The target was a 4Fe-4S ferredoxin iron-sulfur binding domain-containing protein from Nitrososphaera. Its site was a largely hydrophobic patch of helix and loop residues with an acidic edge.

Target sequence: MPIDPNFQANRVATTFENLKVWKNKISNLGIYGTNVAVDFDLCVGDGACIEVCPTNVFDWQGVGADRKALPSRERDCIYCFGCEAVCPKFAIRVSKP

Starting nanobody (VHH, 120 residues): EVQLVESGGGVVQPGGSLRLSCAASGFTISDINMYWYRQAAGIERELIAAIIPDGSTYYVDSVKGRFTISRDNSENTMYLQMNSLRAEDTGLYYCATIVRDSSGRLALYWGQGTLVTVSS

Co-folded model of the target and the binder:
Amino acid sequence: MPIDPNFQANRVATTFENLKVWKNKISNLGIYGTNVAVDFDLCVGDGACIEVCPTNVFDWQGVGADRKALPSRERDCIYCFGCEAVCPKFAIRVSKP
Amino acid sequence: EVQLVESGGGVVQPGGSLRLSCAASGFTISDINMYWYRQAAGIERELIAAIIPDGSTYYVDSVKGRFTISRDNSENTMYLQMNSLRAEDTGLYYCATIVRDSSGRLALYWGQGTLVTVSS
């Protein structure tokens, strides 16, 4: 399922390395980030978002087949939505603050 | 086939102006993100400006107020108007967009670049 535009309303936030992680009762890993949100339960580590991001918002988190695109520098996002467009699993949602 | 061809570079004195062009073929520029990057000698390419489909623009701080990105949909061409040029603006200027690479994945694609030299 693509990220619900209102995903924050029904989720509890915790923190991972200064990034919010949003979970509800059905989440396994959760949604990482707020304005550049990556659903780690959908992300398959394709890496297209990393390759197209003009301001390098994302890092790899994890290794091998379990790696995910962590939106470490969501503050640097210019809101071009390229990462949303290229993600094959629709795991990314970008929203302006 | 997707092509991006930059032009308009040249030698200009400090304080001068240039207008760069990015002629696109194989796609329509009005519906996608378009970017300008610059590469100085010994430095990685850096984003300097972007324009997205809704007309919103972005500029890196070092060029804000001096550079203006625009596009002409009838010519399928993006422009970068560069005013008040400084020696540190010297470099290769590339336009870029998102295209499908040889592995089938979407990635940024750059043209061949146009050289801007700001010197007295």

Numbering runs sequentially along each chain and follows no antibody scheme. Every effect rests on a model's assessment of a predicted interface, so structures and outcomes alike were computed, not measured.

In the starting design, binder N33 and I52 met target C80, binder Y35 and L47 lay against target P54, and binder Y58 rested on target I78. From CDR3, I98, L106 and L108 together covered target V52, G82 and V86, while R105 formed salt bridges with target D46 and E51. Each mutant was built on and compared with the parent sequence, the best design up to that point.

## Mutant 1: I52A, Y58N, A107L

I52A and Y58N in CDR2, with A107L in CDR3, were predicted to weaken binding greatly, and the parent sequence stayed. No reliable pose emerged. Shortening I52 and Y58 probably removed hydrophobic cover from target C80 and I78, although the larger residue replacing A107, which had only grazed target V52, may also have contributed.

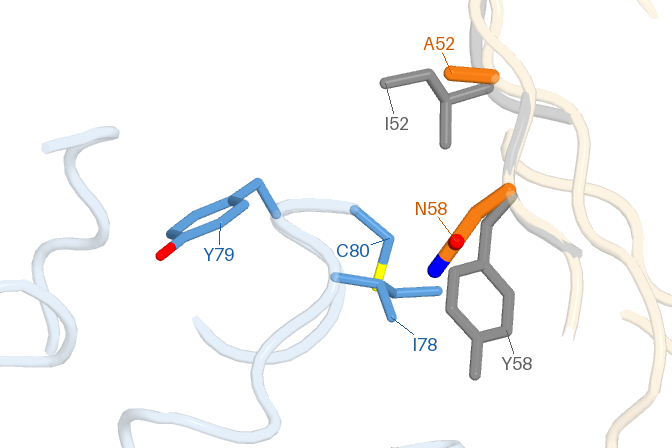
Y58N and I52A laid onto the parent pose near target I78, Y79 and C80, with old side chains gray, new ones orange and target residues blue. Here and below, any dashes link polar atoms that lie close in one sampled model; a bond that most other predictions lack is treated as absent in the text.

## Mutant 2: A50L, I98W, V99A

With A50L in CDR2 and I98W and V99A in CDR3, this mutant outperformed the start in silico and became the parent sequence. A50 had scarcely reached target I78, whereas leucine rested on target P54. Tryptophan kept the contact of I98 with target V52 and exchanged G82 and V86 for E51. Binder position 99 made no lasting contact in either form.

The pose shifted. Binder R100 gained a salt bridge to target D46 and a hydrogen bond to the target V86 backbone, and binder L106 reached target A48. Binder N33 and Y35 lost their packing on target C80 and P54, and R105 its bridge to D46. The gains presumably outweighed the losses, but no mutation was isolated.

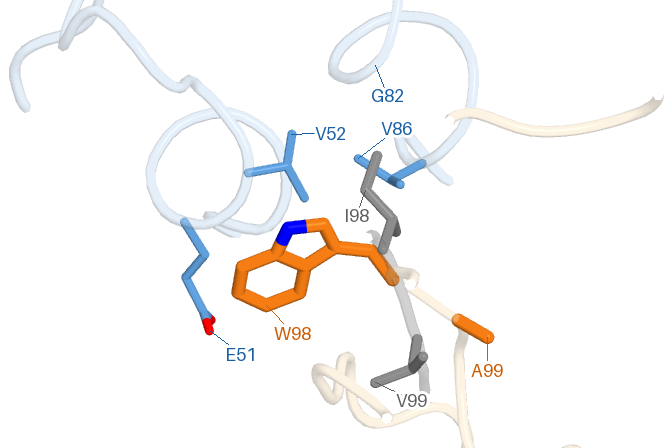
I98W and V99A with target E51, V52, G82 and V86.

## Mutant 3: L50Y, R100H, L106V

The calculation strongly disfavored L50Y, R100H and L106V, which were dropped. The mutant could not be placed with confidence. Histidine is shorter than arginine and mostly neutral, so it probably could not keep the salt bridge to target D46. Valine offered less reach across target A48, E51, V52 and V86, and tyrosine added bulk beside target P54.

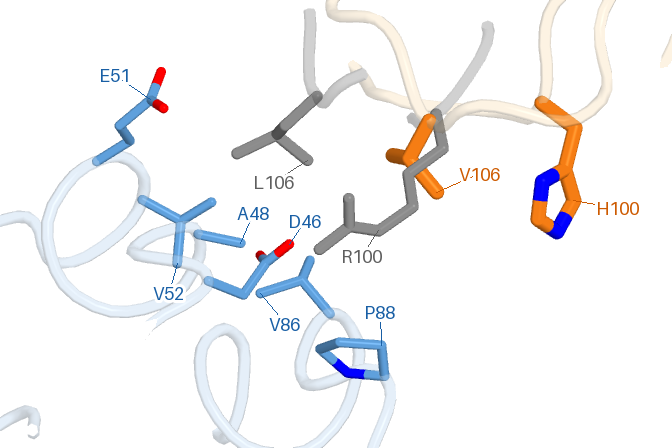
L106V and R100H on the parent pose, near target D46, A48, E51, V52 and V86.

## Mutant 4: S56G, Y58F, L106Y

A mutant carrying S56G, Y58F and L106Y was predicted to bind far worse and was set aside. Binder S56 in CDR2 had no persistent contact, but glycine may have loosened the loop. The ring on target I78 lost its hydroxyl, and the leucine spanning target A48, E51, V52 and V86 became a larger aromatic. Without a dependable pose, the contacts could not separate these effects.

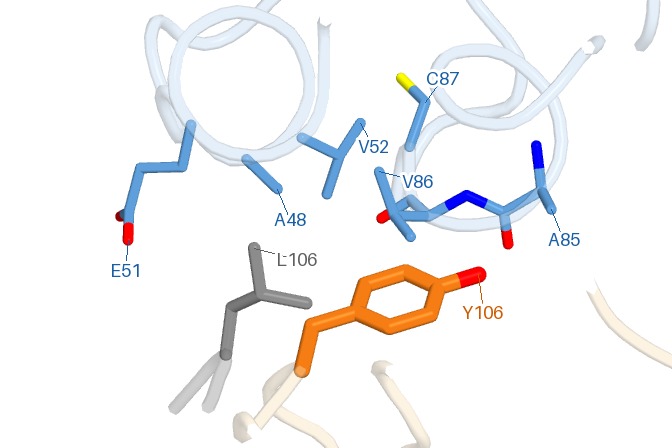
L106Y on the parent pose, beside target A48, E51, V52 and V86.

## Mutant 5: L50I, S56R, L106F

L50I, S56R and L106F underperformed by a wide margin in silico, leaving the parent sequence unchanged. The nanobody sat differently: its residue 50 moved from target P54 to V52 and G82, R56 formed a salt bridge with target E51, and F106 left the helical patch for target T55 and I78. The new charge pair apparently did not compensate for the lost arrangement.

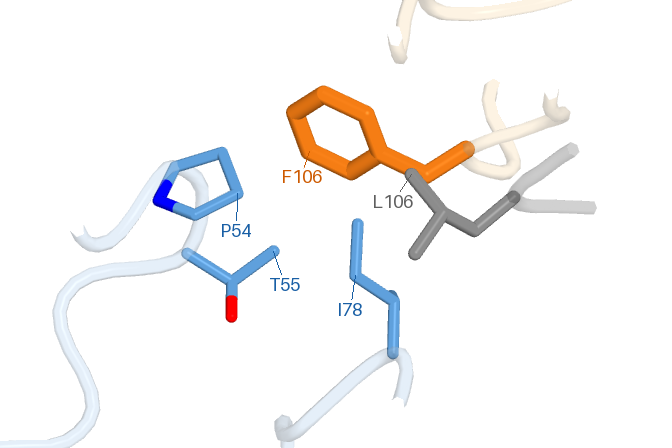
L106F with target P54, T55 and I78, the old binder laid onto the new pose.

## Mutant 6: L50A, W98I, L106Y

L50A, W98I and L106Y were favored by the calculation, and this mutant became the parent sequence. The first two restored starting residues, leaving V99A and L106Y as the mutations carried forward. Binder A50 gave up target P54 and only brushed I78, while binder I98 held target V52 without E51. Y106 rested on target V86, a narrower footprint than the leucine's.

As the pose shifted, binder N33 and Y35 regained their packing on target C80 and P54, and framework Y37 hydrogen-bonded to the P54 backbone. Binder R100 lost its links to target D46 and V86. Smaller residues at 50 and 98 may have let the nanobody settle against the target loops. L106Y had also appeared in mutant 4, so its value probably depended on the accompanying residues.

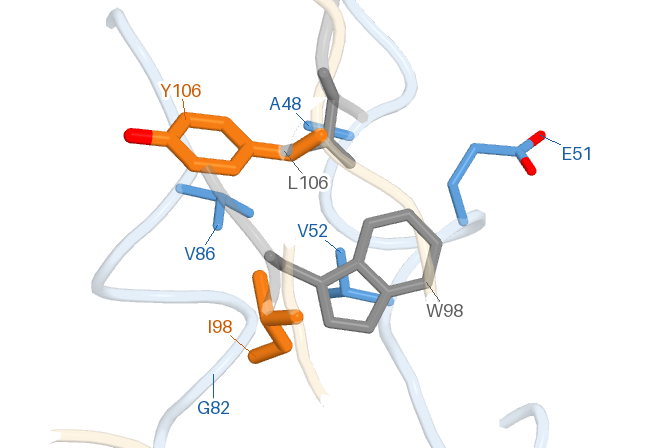
L106Y and W98I with target A48, E51, V52, G82 and V86.

## Mutant 7: Y58N, Y106L, L108V

Binding was predicted to weaken sharply with Y58N, Y106L and L108V, and none was kept. The original side chains had covered target I78, V86 and V52, respectively, and the mutant had no convincing pose. Each replacement was smaller, which suggests that hydrophobic contact thinned across the site.

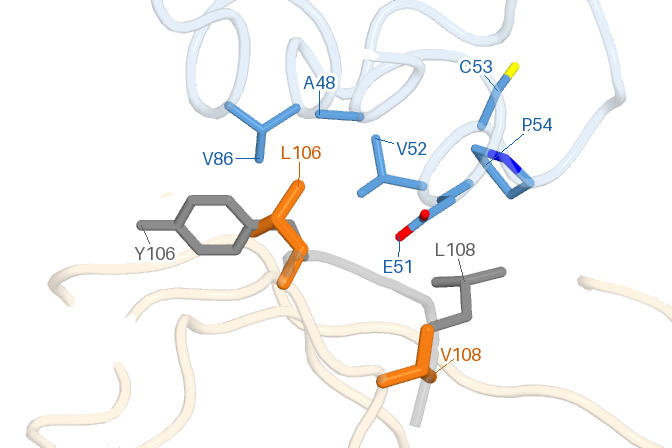
Y106L and L108V near target E51, V52, P54 and V86.

## Mutant 8: Y35F, I98L, L108D

Together, Y35F, I98L and L108D were heavily disfavored by the calculation and were discarded. The placement became uncertain. Binder I98 and L108 had both leaned on target V52, and aspartate would put a negative charge against that nonpolar residue, close to target E51. This was a plausible cause, but the altered branching at 98 and the hydroxyl lost from CDR1 near target P54 and C80 could also have mattered.

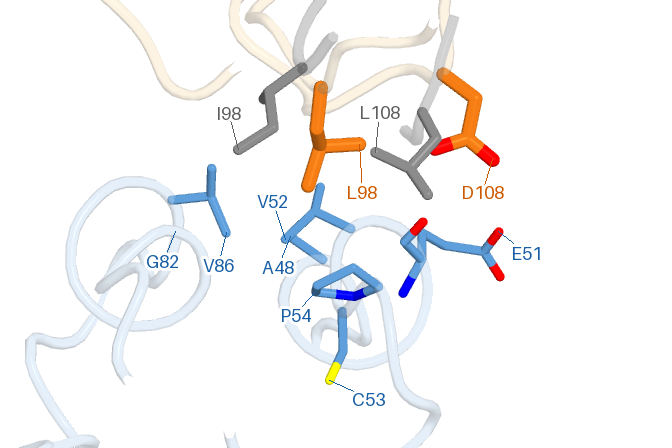
I98L and L108D on the parent pose, around target E51, V52, P54 and V86.

## Mutant 9: Y58L, Y106W, L108F

The Y58L, Y106W and L108F mutant was predicted to bind much worse, so the parent sequence stood. No trustworthy complex was obtained. Larger rings may have crowded target V86 and V52, where tyrosine and leucine had fitted, while leucine at binder position 58 lacked the flat face that had covered target I78.

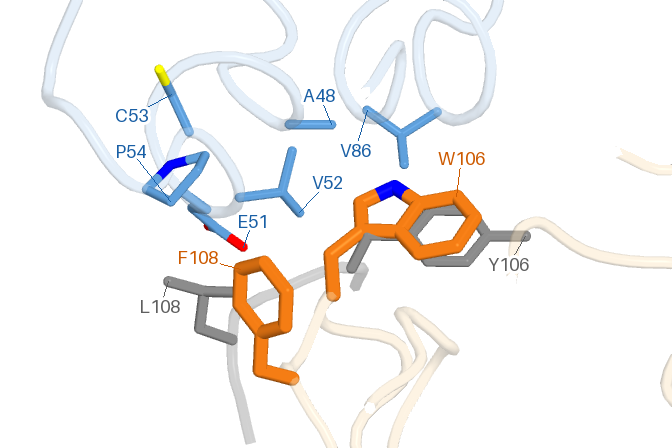
Y106W and L108F beside target A48, V52, P54 and V86.

## Mutant 10: N33D, R105K, Y106V

In silico, N33D, R105K and Y106V underperformed severely and went no further. The pose was unresolved. Binder N33 in CDR1 had hydrogen-bonded to the target C80 backbone, and aspartate lacks its amide donor. Binder R105 had engaged both the backbone and the carboxylate of target D46, which is harder for lysine despite the shared charge. Valine also removed the ring over target V86. Any of these could have been responsible.

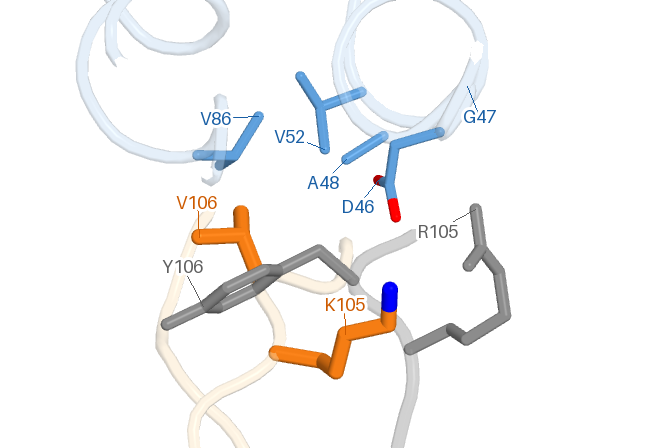
Y106V and R105K with target D46, G47, A48, V52 and V86.

## Mutant 11: Y35E, Y58W, Y106F

Replacing tyrosines through Y35E, Y58W and Y106F was predicted to weaken binding drastically, and the parent sequence was retained. The model found no clear pose. Glutamate would be costly to bury against target P54 and C80, and tryptophan may have fitted poorly on target I78. The milder change over target V86 could not be judged separately.

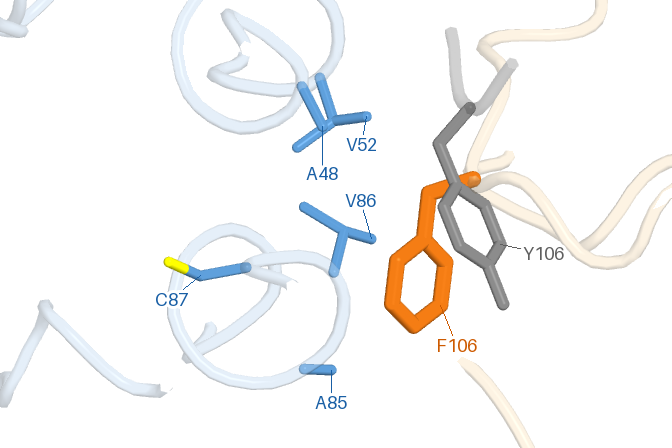
Y106F on the parent pose, near target A48, V52, A85 and V86.

## Mutant 12: D31L, Y58N, A107L

D31L, Y58N and A107L were strongly disfavored by the calculation and were not adopted. Binder D31 in CDR1 had no stable contact, and A107 only skimmed target E51 and V52. Losing the Y58 ring from target I78 was therefore the most direct explanation, consistent with mutants 1 and 7, though there was no reliable pose to confirm it.

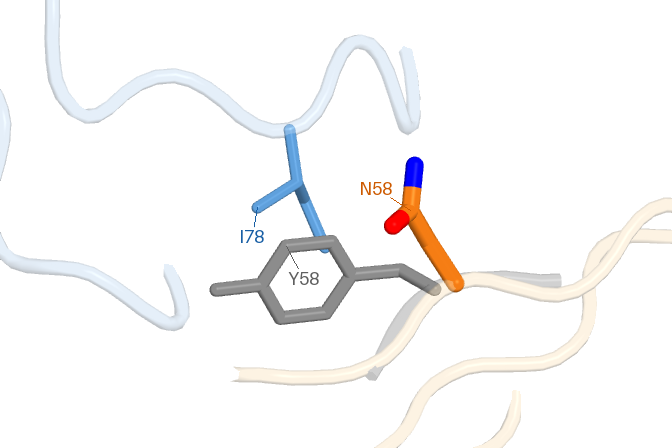
Y58N on the parent pose, next to target I78.

## Mutant 13: I52T, S103Y, A107L

This combination of I52T, S103Y and A107L was predicted to bind far worse than the parent sequence, which remained. Its position on the target was uncertain. Threonine would bring a hydroxyl to the nonpolar contact with target C80, while binder S103 in CDR3 had no regular partner to lose. A107L recurred from mutants 1 and 12, so bulk near target E51 and V52 was another suspect.

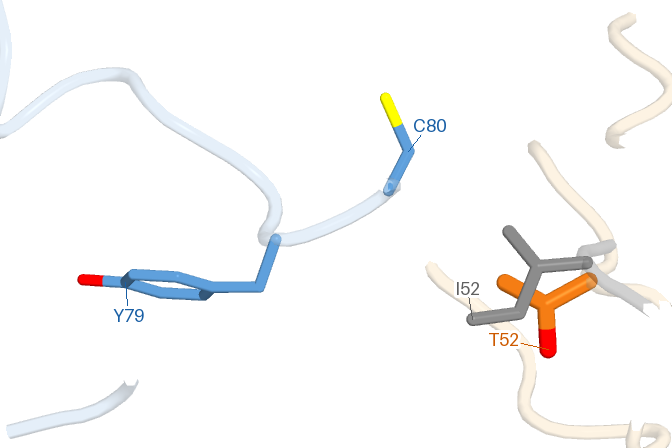
I52T on the parent pose, beside target Y79 and C80.

## Mutant 14: D31T, A107P, L108F

The mutant with D31T, A107P and L108F underperformed in silico and was not carried forward. Binder residue 31 still made no sustained contact, and proline lost the light touch of A107 on target E51 and V52. F108 gave up the leucine's packing on target V52 and only grazed E51, C53 and P54.

Binder R105 gained packing and a salt bridge with target E51, which also hydrogen-bonded to the binder Y106 backbone, but N33 lost its packing on target C80. The added polar contacts apparently did not repay the lost fit.

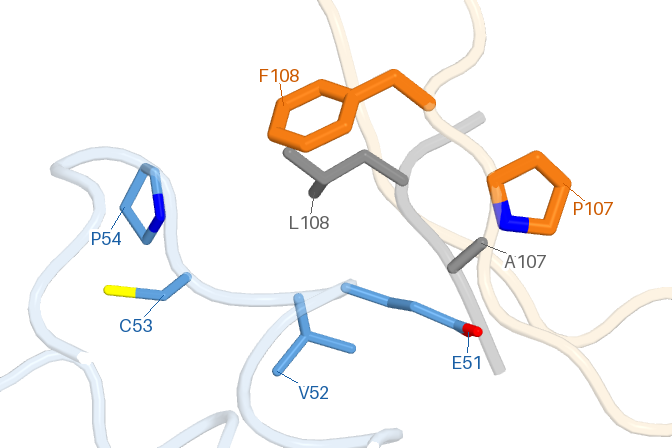
L108F and A107P with target E51, V52, C53 and P54.

## Mutant 15: Y35V, I52V, A107V

The calculation disfavored Y35V, I52V and A107V, and the parent sequence held. In a different pose, binder residue 35 left target P54 and C80 for A85 and F90, and binder residue 52 left C80 for F90. V107 lost the faint contact alanine had made with target E51 and V52. The valines at 35 and 52 were probably too short to hold the original surface.

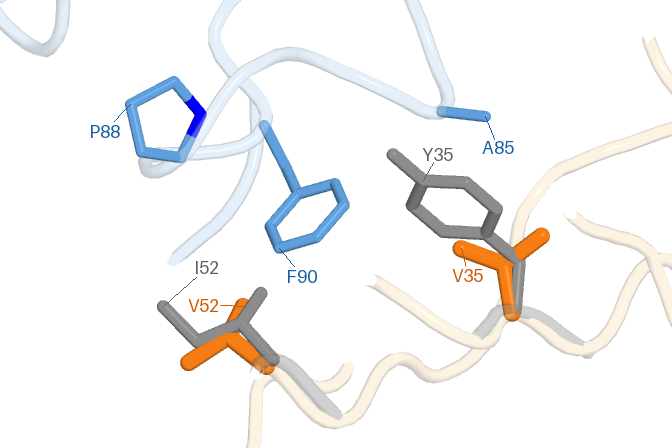
Y35V and I52V with target A85, P88 and F90, the old binder laid onto the new pose.

## Mutant 16: Y35F, Y58T, L108E

Y35F, Y58T and L108E were predicted to weaken binding greatly and were rejected. No credible pose resulted. Glutamate, like aspartate in mutant 8, probably suited neither hydrophobic target V52 nor neighboring E51. Threonine offered little cover for target I78, and the ring on target P54 and C80 again lacked its hydroxyl.

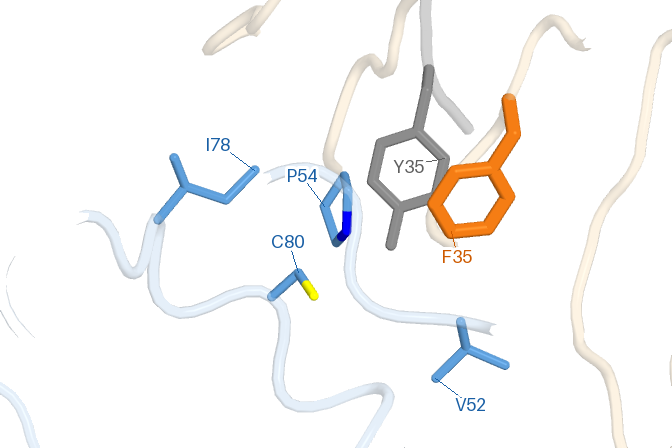
Y35F with target V52, P54, I78 and C80.

## Mutant 17: Y35F, A50L, Y58F

With Y35F, A50L and Y58F, the mutant greatly underperformed the parent sequence in silico and did not replace it. It had no well-defined pose, although the rings that had met target P54, C80 and I78 remained. The hydroxyls may have mattered in ways the contacts did not show. Alternatively, L50, accommodated in the shifted pose of mutant 2, may have crowded this one near target I78.

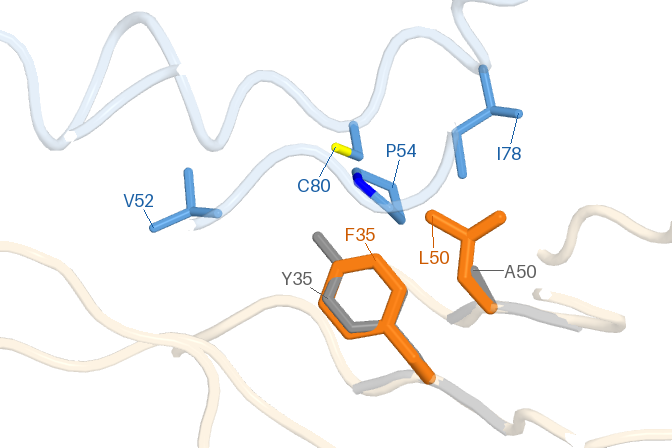
Y35F and A50L on the parent pose, near target V52, P54, I78 and C80.

## The best design and what the predictions favored

Mutant 6 was the best overall. It differed from the start only by V99A and L106Y, had a confidently modelled interface and was predicted to bind far better. Of those two residues only Y106 steadily touched the target, but neither mutation was tested alone.

Final sequence: EVQLVESGGGVVQPGGSLRLSCAASGFTISDINMYWYRQAAGIERELIAAIIPDGSTYYVDSVKGRFTISRDNSENTMYLQMNSLRAEDTGLYYCATIARDSSGRYALYWGQGTLVTVSS

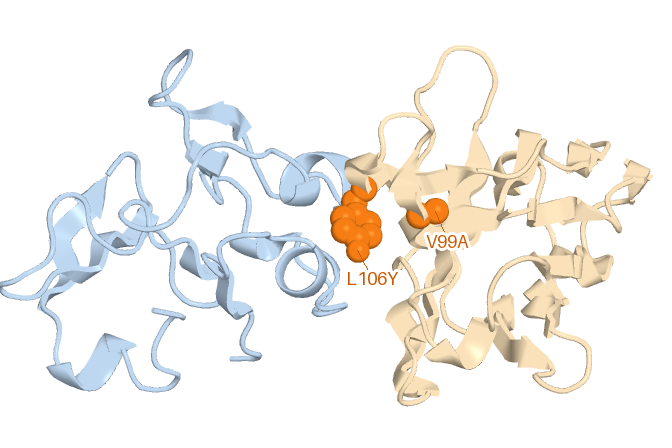
The whole final complex, with the target pale blue, the binder pale orange and side chains that differ from the start as orange spheres.

The predictions favored closely fitted hydrophobic cover. On the target loops, this meant binder Y35 on P54 and C80, Y58 on I78, I52 on C80, and framework L47 on P54 and I78. On the target helices, it meant medium-sized aliphatic side chains, binder I98 and L108, against V52, and a tyrosine at 106 against V86. Polar anchors completed the interface: binder N33 and Y37 bonded to the target backbone at C80 and P54, and R105 paired with target D46.

The calculation disfavored every mutant that replaced binder Y35 or Y58, shortened I52, enlarged A107, or made L108 acidic, smaller or aromatic. New salt bridges to target E51 did not rescue mutants whose packing was disturbed. Because the mutations always came in groups, these preferences describe combinations more securely than any single residue.